# Substitutions in a nanobody against a DUF357 domain-containing protein

## The covered surface

The nanobody covers a largely helical face of the DUF357 domain-containing protein from Candidatus Aenigmatarchaeota archaeon. This surface combines a greasy strip with a dense group of lysines, and has a few acidic residues around it. Every structure, contact and gain or loss described here was computed, not measured.

Target sequence: MEFEKEVENEIKKMEEIVKKIKLKDPVATEVYNLALSYLIDAKHFLEGKDFLRAFEAVIICWAYIDACLHFNFLEVPEEFKDYFTV

Starting nanobody sequence: EVQLVESGGGTVQPGGSLRLSCEVSGTILSINAMGWDRQAPGKQRELVATIVNGIFLLYADSVKGRFAISRDKDKNTVYLEMNNLKPEDTAVYYCDVDYDAPGEELLSSSWGQGTQVTVSS

Modelled complex:
């Protein structure tokens, strides 16, 4: 699979997931908003065909969400937990 | 119970414009995401535009610059302004909402019954 298609798939999957994330603890509000900002950045980089930076940004989004899940600041449906390390 | 009332679909010529609207009502503590998906014949359902956390706008690449999503918070209504419509925009458009409801551990999801948008020459 081409790198560009892999980046597109990662971003598309993350778009699906963020619709379903529940914020459980308001302490994480700013960090979660930062994660969402990185997803927006990833899409912008993808539009500009900067695939390296698009991938970097979507993985940063992923990492913030993953960390928040480990602290129980966020919750996701079971079907998406395999995407994360929880 | 959550109810979604969609309106604004129809048939237009290429280059035309339509405005979709969706009013969400029912027992909701908060709305996490609301927006629009679409499904064209023979294709998988895809995200068109959604508002996440009330301020983060996500658009499919194919509609960016032509479609604009907005929300009227007072009415729990989401709008999709569709401009410069193309035959590939032909699909059933579904309003969707992901929301926090009383007594639920996870977000709940609801979809409208869909509204047909047809772009034909």
């Amino acid at each position: 699979m081409e790198f560009e298609k892999e980046v597109e798939n990662e971003i598309k999957k993350m778009e699906e997931i963020v619709k379903k994330i529940k914020l459980k603890d308001p302490v994480a509000t700013e960090v979660y908003n930062l994660a969402l900002s990185y997803l927006i950045d990833a899409k912008h980089f993808l539009e500009g065909k900067d695939f390296l930076r698009a991938f970097e940004a979507v993985i940063i989004c992923w990492a913030y969400i993953d960390a928040c899940l480990h602290f129980n600041f966020l919750e996701v449906p079971e079907e998406f937990k395999d995407y994360f390390t929880v | 119970e959550v109810q979604l009332v969609e309106s604004g679909g129809g048939t237009v010529q290429p280059g035309g414009s339509l405005r979709l609207s969706c009013e969400v009502s029912g027992t909701i503590l908060s709305i996490n995401a609301m927006g629009w998906d679409r499904q064209a014949p023979g294709k998988q359902r895809e995200l068109v535009a959604t508002i996440v956390n009330g301020i983060f706008l996500l658009y499919a690449d194919s509609v960016k610059g032509r479609f604009a999503i907005s929300r009227d918070k007072d009415k729990n209504t989401v709008y999709l302004e569709m401009n410069n419509l193309k035959p590939e925009d032909t699909a059933v458009y579904y309003c969707d909402v992901d929301y926090d409801a009383p007594g639920e551990e996870l977000l709940s999801s609801s979809w409208g019954q869909g509204t047909q948008v047809t772009v034909s020459s």

In the starting model, the lysine group was formed by the target's Lys19, Lys20 and Lys22. Binder Asp37 and Asp96 formed salt bridges with Lys19, Asp98 with Lys20, and Asp100 with Lys22. The CDR1 residue Asn32 hydrogen-bonded through its side chain to the target backbone at Val18 and Lys19. In CDR2, Val52, Asn53 and Phe56 lay along the greasy strip around target Leu36. In CDR3, Leu106 covered target Glu75 and Pro77, while Leu107 sat against Lys20, Ile21 and Lys22. This nanobody was the first best design.

## A33T

Binder Ala33, in CDR1, was replaced by Thr. The candidate was predicted to bind much worse, and the starting design was kept. Ala33 had rested against target Lys19; with Thr33, no reliable pose was predicted. The contacts therefore do not show why so small a change was so damaging.

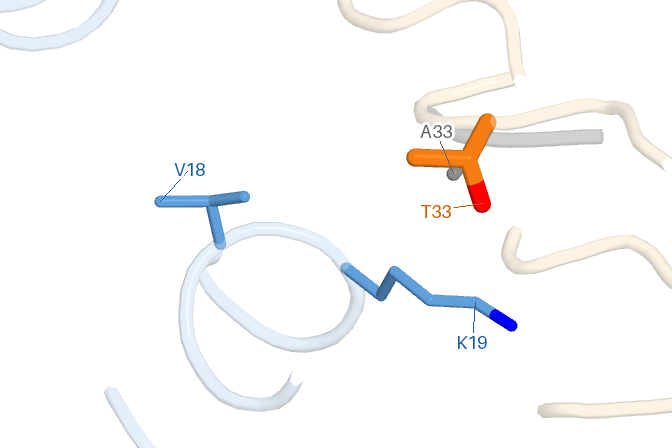
Close-up of A33T, with the old side chain in gray, the new one in orange and target residues Val18 and Lys19 in blue. Here and below, any dashes link polar atoms that lie close in one sampled model; the description keeps to bonds found in a majority of the models.

## F56V/E105S

Phe56 in CDR2 became Val, and Glu105 in CDR3 became Ser. The pair was predicted to be tolerated, with no real change, and was not carried forward. Phe56 had covered target Asn33, Leu36 and Ser37, whereas Val56 only grazed Ile40. Ser105 lost the backbone hydrogen bond to target Lys22. New contacts from binder Leu57 to target Leu39 and from Asp100 to Lys22 may have offset these losses.

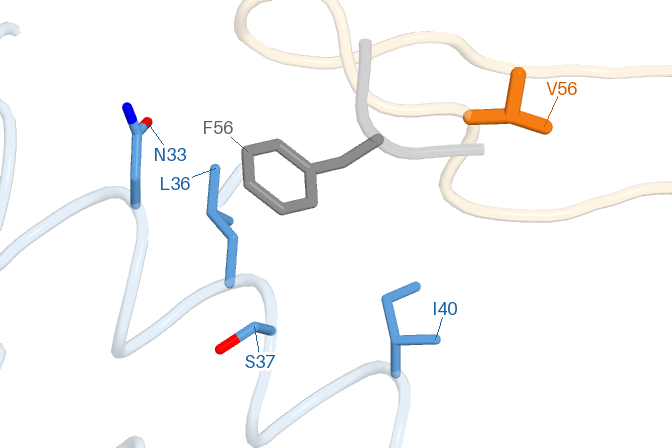
Close-up of F56V, with target residues Asn33, Leu36, Ser37 and Ile40.

## N32F/N53V

Asn32 in CDR1 became Phe, and Asn53 in CDR2 became Val. This candidate came out far behind in the prediction, so the best design so far stood. Asn32 had bonded to the target backbone at Val18 and Lys19, and Asn53 had hydrogen-bonded to target Asn33 while touching Leu36. Neither new side chain can form a hydrogen bond, which may be why no dependable pose emerged. The two effects cannot be separated.

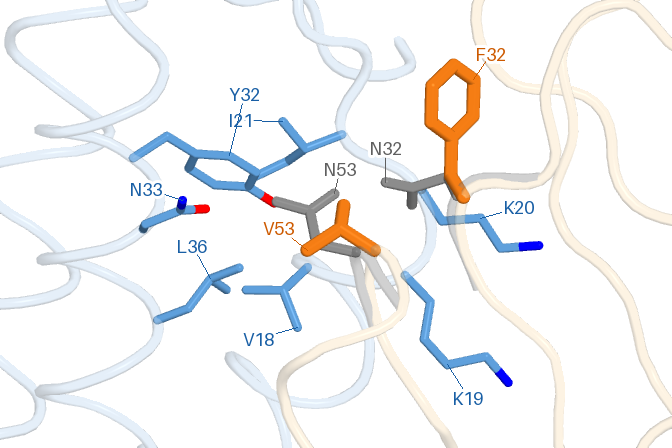
Close-up of N32F and N53V, laid onto the earlier design's pose, with target residues Val18, Lys19, Lys20, Ile21, Tyr32, Asn33 and Leu36.

## F56R/L57V

Two neighbors in CDR2 changed together: Phe56 to Arg and Leu57 to Val. The pair was predicted to be severely damaging and was dropped. Phe56 had covered target Asn33, Leu36 and Ser37, while Leu57 had only slight contact with Ile40. Placing a positive charge beside a greasy strip is a plausible cause, but the model gave no trustworthy pose to confirm it.

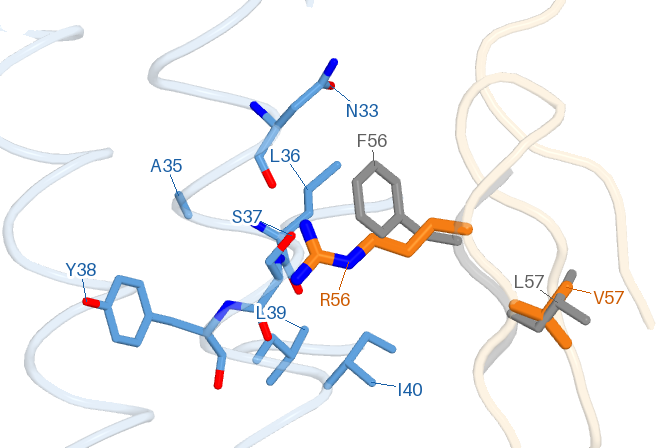
Close-up of F56R and L57V, laid onto the earlier design's pose, with target residues Asn33, Ala35, Leu36, Ser37, Tyr38, Leu39 and Ile40.

## D100Q/E105D

In CDR3, Asp100 became Gln and Glu105 became Asp. The candidate was predicted to bind worse, and the best design so far was retained. Gln100 still reached target Lys22, but with a hydrogen bond in place of the salt bridge. Asp105 kept its backbone hydrogen bond to Lys22, while the one from Glu104 disappeared. Losing a negative charge opposite a lysine probably contributed, although the pair was not tested apart.

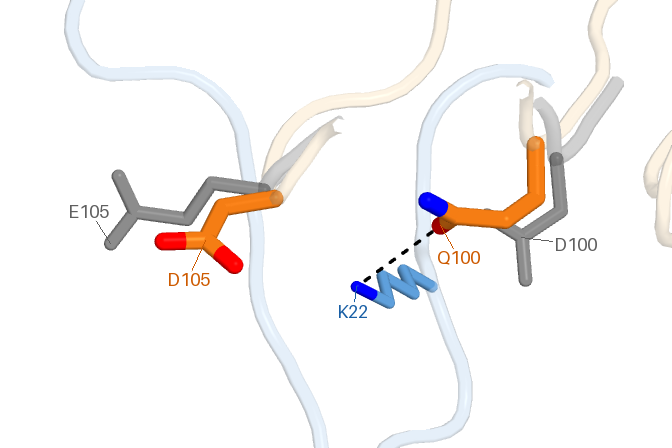
Close-up of D100Q and E105D, with target residue Lys22.

## N53R/I55R

Two CDR2 residues, Asn53 and Ile55, were both changed to Arg. The result was predicted to be highly damaging, and neither change was kept. Asn53 had contacted target Asn33 and Leu36; Ile55 had no steady contact. Two added positive charges on a lysine-rich target may have been unfavorable, but no reliable pose was available and the effects remain joined.

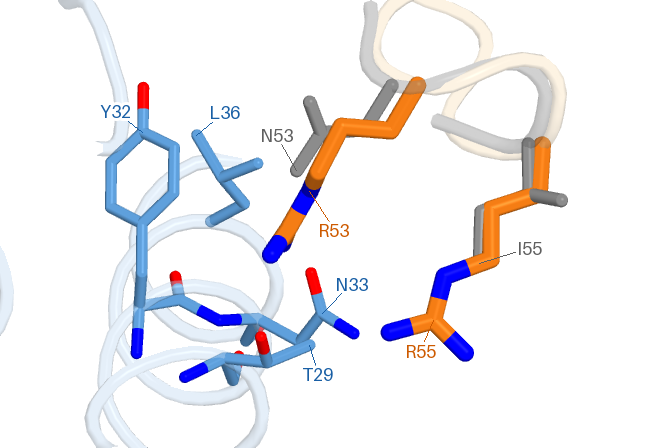
Close-up of N53R and I55R, laid onto the earlier design's pose, with target residues Thr29, Tyr32, Asn33 and Leu36.

## L57F

Leu57, in CDR2, was replaced by Phe. The substitution was predicted to be harmless but brought no real gain, so Leu57 stayed. Both side chains made only marginal contact with target Ile40. Elsewhere, binder Val52 lost its contact with target Leu36, and binder Asp61 came near Glu47, which carries the same charge. With so little contact at position 57, a neutral result is unsurprising.

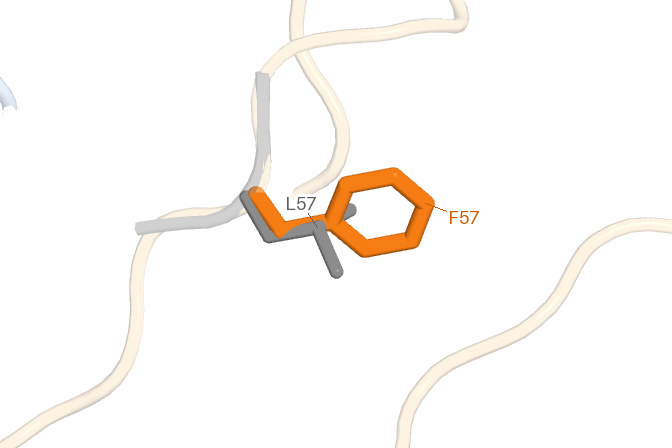
Close-up of L57F, with no target residue close enough to be drawn.

## F56H/D100Y

Phe56 in CDR2 became His, and Asp100 in CDR3 became Tyr. Together they came out far behind in the prediction, and the best design so far was unchanged. The pair replaced a greasy ring facing target Leu36 with a more polar one, and removed the negative charge that had paired with target Lys22. Either change could have been harmful, but no dependable pose showed which mattered.

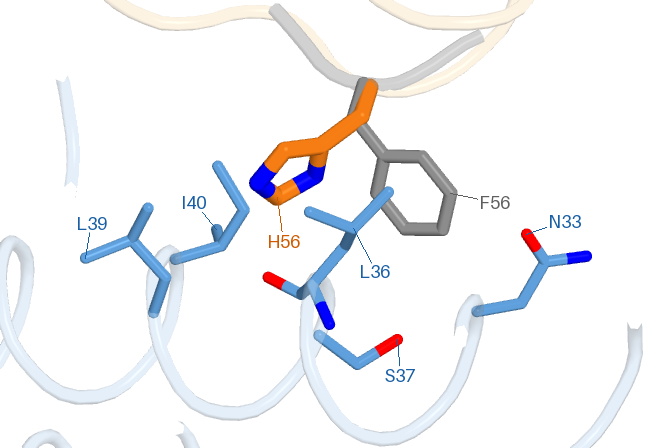
Close-up of F56H, laid onto the earlier design's pose, with target residues Asn33, Leu36, Ser37, Leu39 and Ile40.

## A33Y

Ala33, in CDR1, was replaced by Tyr. The candidate was predicted to bind much worse, and Ala33 was retained. The small alanine had rested against target Lys19. Tyr is far bulkier, yet size alone is an uncertain explanation, since the modest Thr also fared badly here. No trustworthy pose was predicted.

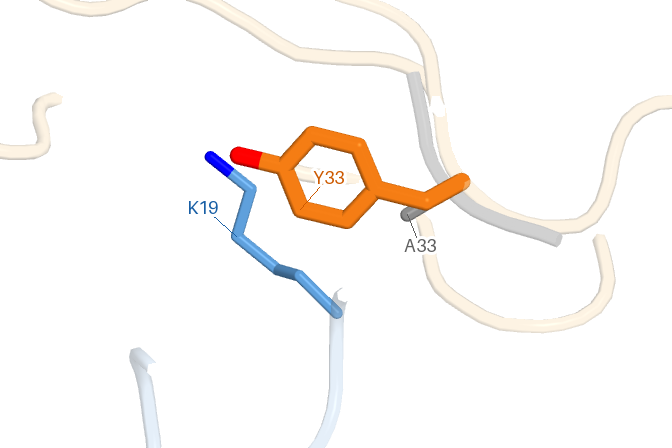
Close-up of A33Y, laid onto the earlier design's pose, with target residue Lys19.

## F56L

Phe56, in CDR2, was replaced by Leu. This single substitution was predicted to be advantageous and was carried forward as the new best design. Phe56 had covered target Asn33, Leu36 and Ser37; Leu56 instead settled against Leu39, Ile40 and Lys43. Binder Ile55 now touched target Leu36, and Asp98 added a salt bridge with Lys19, although the backbone hydrogen bond from Tyr59 to Lys43 was lost. A flexible, greasy side chain probably suits this greasy part of the target.

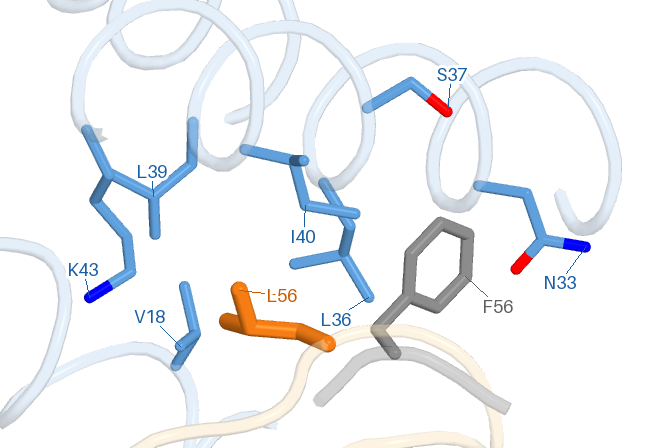
Close-up of F56L, with target residues Val18, Asn33, Leu36, Ser37, Leu39, Ile40 and Lys43.

## L58K/L106G

Leu58 in CDR2 became Lys, and Leu106 in CDR3 became Gly. The candidate came out behind in the prediction, leaving the F56L design in place. The binder also adopted a different pose. Lys58 gained a hydrogen bond to target Ser37 and a salt bridge with Asp41, while Gly106 no longer covered target Glu75 and Pro77. Glycine has no side chain to replace that cover, a likely but unisolated part of the loss.

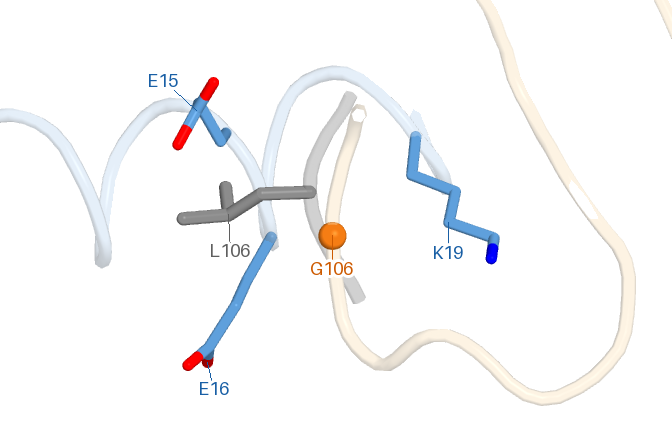
Close-up of L106G, with the old binder laid onto the new pose and target residues Glu15, Glu16 and Lys19.

## D100E/L107I

In CDR3, Asp100 became Glu and Leu107 became Ile. The pair was predicted to be severely harmful and was not kept. Glu100 preserved the salt bridge with target Lys22, and Ile107 still touched Lys20 and Lys22, losing only Ile21. Binder Leu106 also lost its contact with target Glu75. These modest differences do not explain so large a drop.

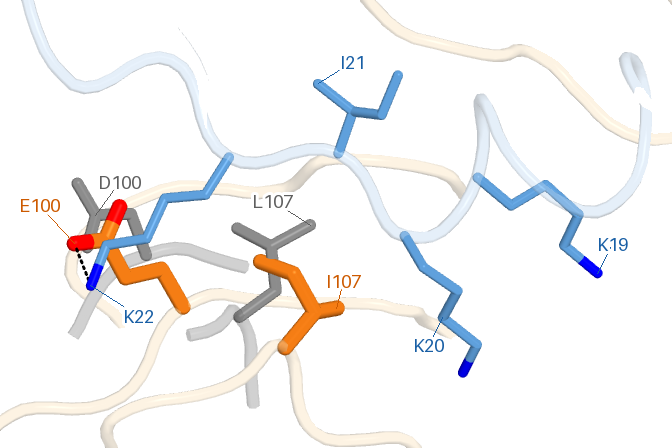
Close-up of D100E and L107I, with target residues Lys19, Lys20, Ile21 and Lys22.

## A33R/N53Y

Ala33 in CDR1 became Arg, and Asn53 in CDR2 became Tyr. The candidate was predicted to bind much worse, and the best design so far was kept. Ala33 had only light contact with target Lys19, while Asn53 bonded to Asn33 and touched Leu36. Arg33 would bring a positive charge toward a lysine, a plausible source of repulsion, but no reliable pose was obtained and Tyr53 may also have contributed.

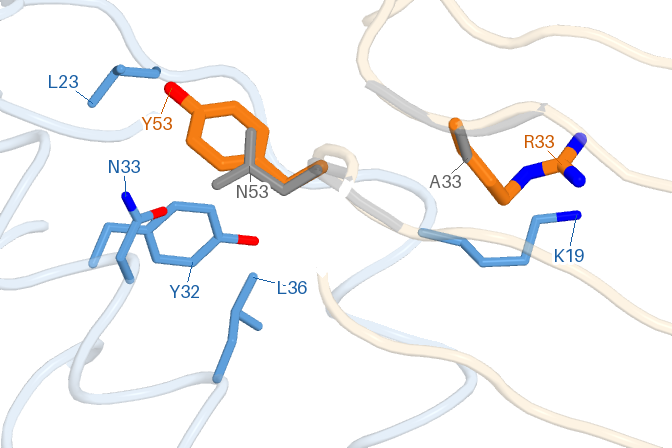
Close-up of A33R and N53Y, laid onto the earlier design's pose, with target residues Lys19, Leu23, Tyr32, Asn33 and Leu36.

## N53R/L106Y

Asn53 in CDR2 became Arg, and Leu106 in CDR3 became Tyr. The pair was predicted to be helpful, and both substitutions were carried forward. Arg53 kept the hydrogen bond to target Asn33 and the contact with Leu36, and added Tyr32. Tyr106 covered Val76 as well as Glu75 and Pro77. The longer Arg and larger aromatic Tyr probably gained from their added reach, even though Asp98 lost its salt bridge with Lys19. Their contributions cannot be divided.

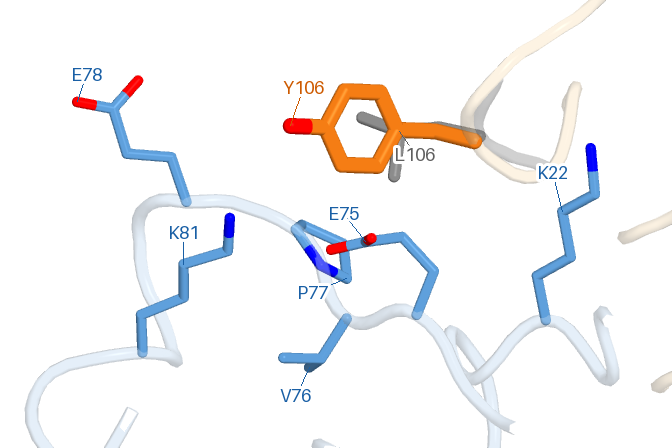
Close-up of L106Y, with target residues Lys22, Glu75, Val76, Pro77, Glu78 and Lys81.

## A33T/L58E

Ala33 in CDR1 became Thr, and Leu58 in CDR2 became Glu. Together they came out ahead in the prediction and joined the best design. Thr33 hydrogen-bonded through its side chain to the target backbone at Lys19. Glu58 formed a salt bridge with Lys19, although it also lay near the like-charged Glu15. Binder Asn32 gained a hydrogen bond to target Tyr32. The new polar and charged contacts fit the improvement, but the pair does not show which change mattered more.

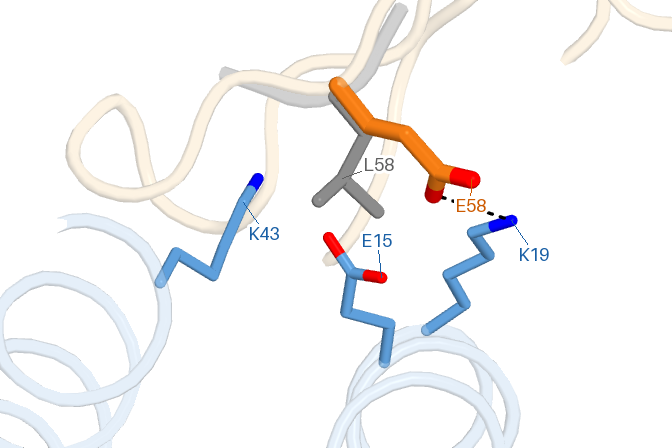
Close-up of L58E, with target residues Glu15, Lys19 and Lys43.

## N32V/T50E

Asn32 in CDR1 became Val, and Thr50 in CDR2 became Glu. This candidate was predicted to bind much worse, so the best design so far remained. Asn32 had hydrogen-bonded to the target backbone at Val18 and Lys19 and to Tyr32; Thr50 had rested against Lys19. Val cannot replace those hydrogen bonds, a probable contributor. The effect of Glu50 is unclear because no dependable pose was predicted.

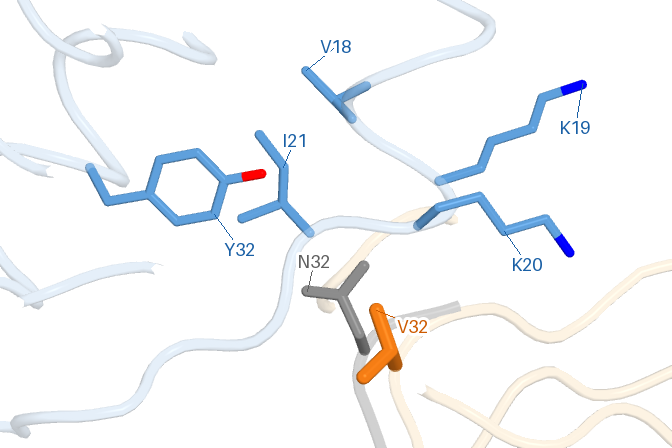
Close-up of N32V, with target residues Val18, Lys19, Lys20, Ile21 and Tyr32.

## D100V/L107A

In CDR3, Asp100 became Val and Leu107 became Ala. The pair was predicted to be highly damaging and was rejected. Asp100 had formed a salt bridge with target Lys22, and Leu107 had covered Lys20, Ile21 and Lys22. Val removes the charge and Ala shortens the greasy side chain, so both may have weakened the predicted interface. No trustworthy pose separated them.

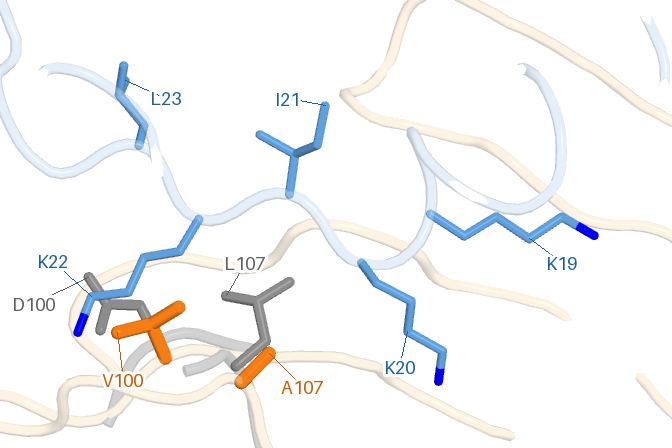
Close-up of D100V and L107A, laid onto the earlier design's pose, with target residues Lys19, Lys20, Ile21, Lys22 and Leu23.

## The best design overall

The A33T/L58E candidate remained the best overall. It carried F56L, N53R, L106Y, A33T and L58E, and was predicted to bind far better than the starting nanobody, with a confidently modelled interface.

Best nanobody sequence: EVQLVESGGGTVQPGGSLRLSCEVSGTILSINTMGWDRQAPGKQRELVATIVRGILLEYADSVKGRFAISRDKDKNTVYLEMNNLKPEDTAVYYCDVDYDAPGEEYLSSSWGQGTQVTVSS

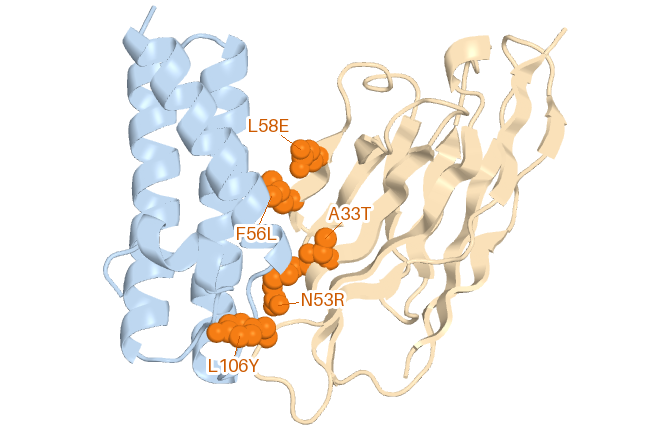
The whole final complex, with the target in pale blue, the binder in pale orange and the side chains that differ from the start as orange spheres.

## What this target wants from a binder

The predictions favor a greasy CDR2 contact beside target Leu39 and Ile40. At binder position 56, Leu was the only substitution predicted to help, and it was tested alone. Val was neutral alongside E105S, while Arg and His appeared only in failing pairs. Position 57 tolerated Phe.

Around the target's lysines, the predictions favor hydrogen-bonding and negatively charged side chains. Asn32 is best kept, since both greasy replacements sat in failing pairs. Asp100 is also best kept: every pair that changed it fell behind, even the one with Glu, which preserved the salt bridge. Leu107 likewise appears worth keeping, though its replacements were always tested with changes at position 100. Glu58 was favored alongside Thr33, whereas Lys58 fell behind alongside Gly106.

Context matters at two positions. Thr33 was damaging in the starting design but part of a gain later, while Tyr33 failed alone and Arg33 failed in a pair. Arg53 failed beside Arg55 but succeeded beside Tyr106. At position 106, a broad aromatic side chain over target Glu75, Val76 and Pro77 looks preferable to glycine.

The predictions therefore advise against placing positive charge at binder positions 33 or 56, removing the polar side chain at 32, or disturbing Asp100 and Leu107. Where substitutions were tested only together, these remain cautious preferences.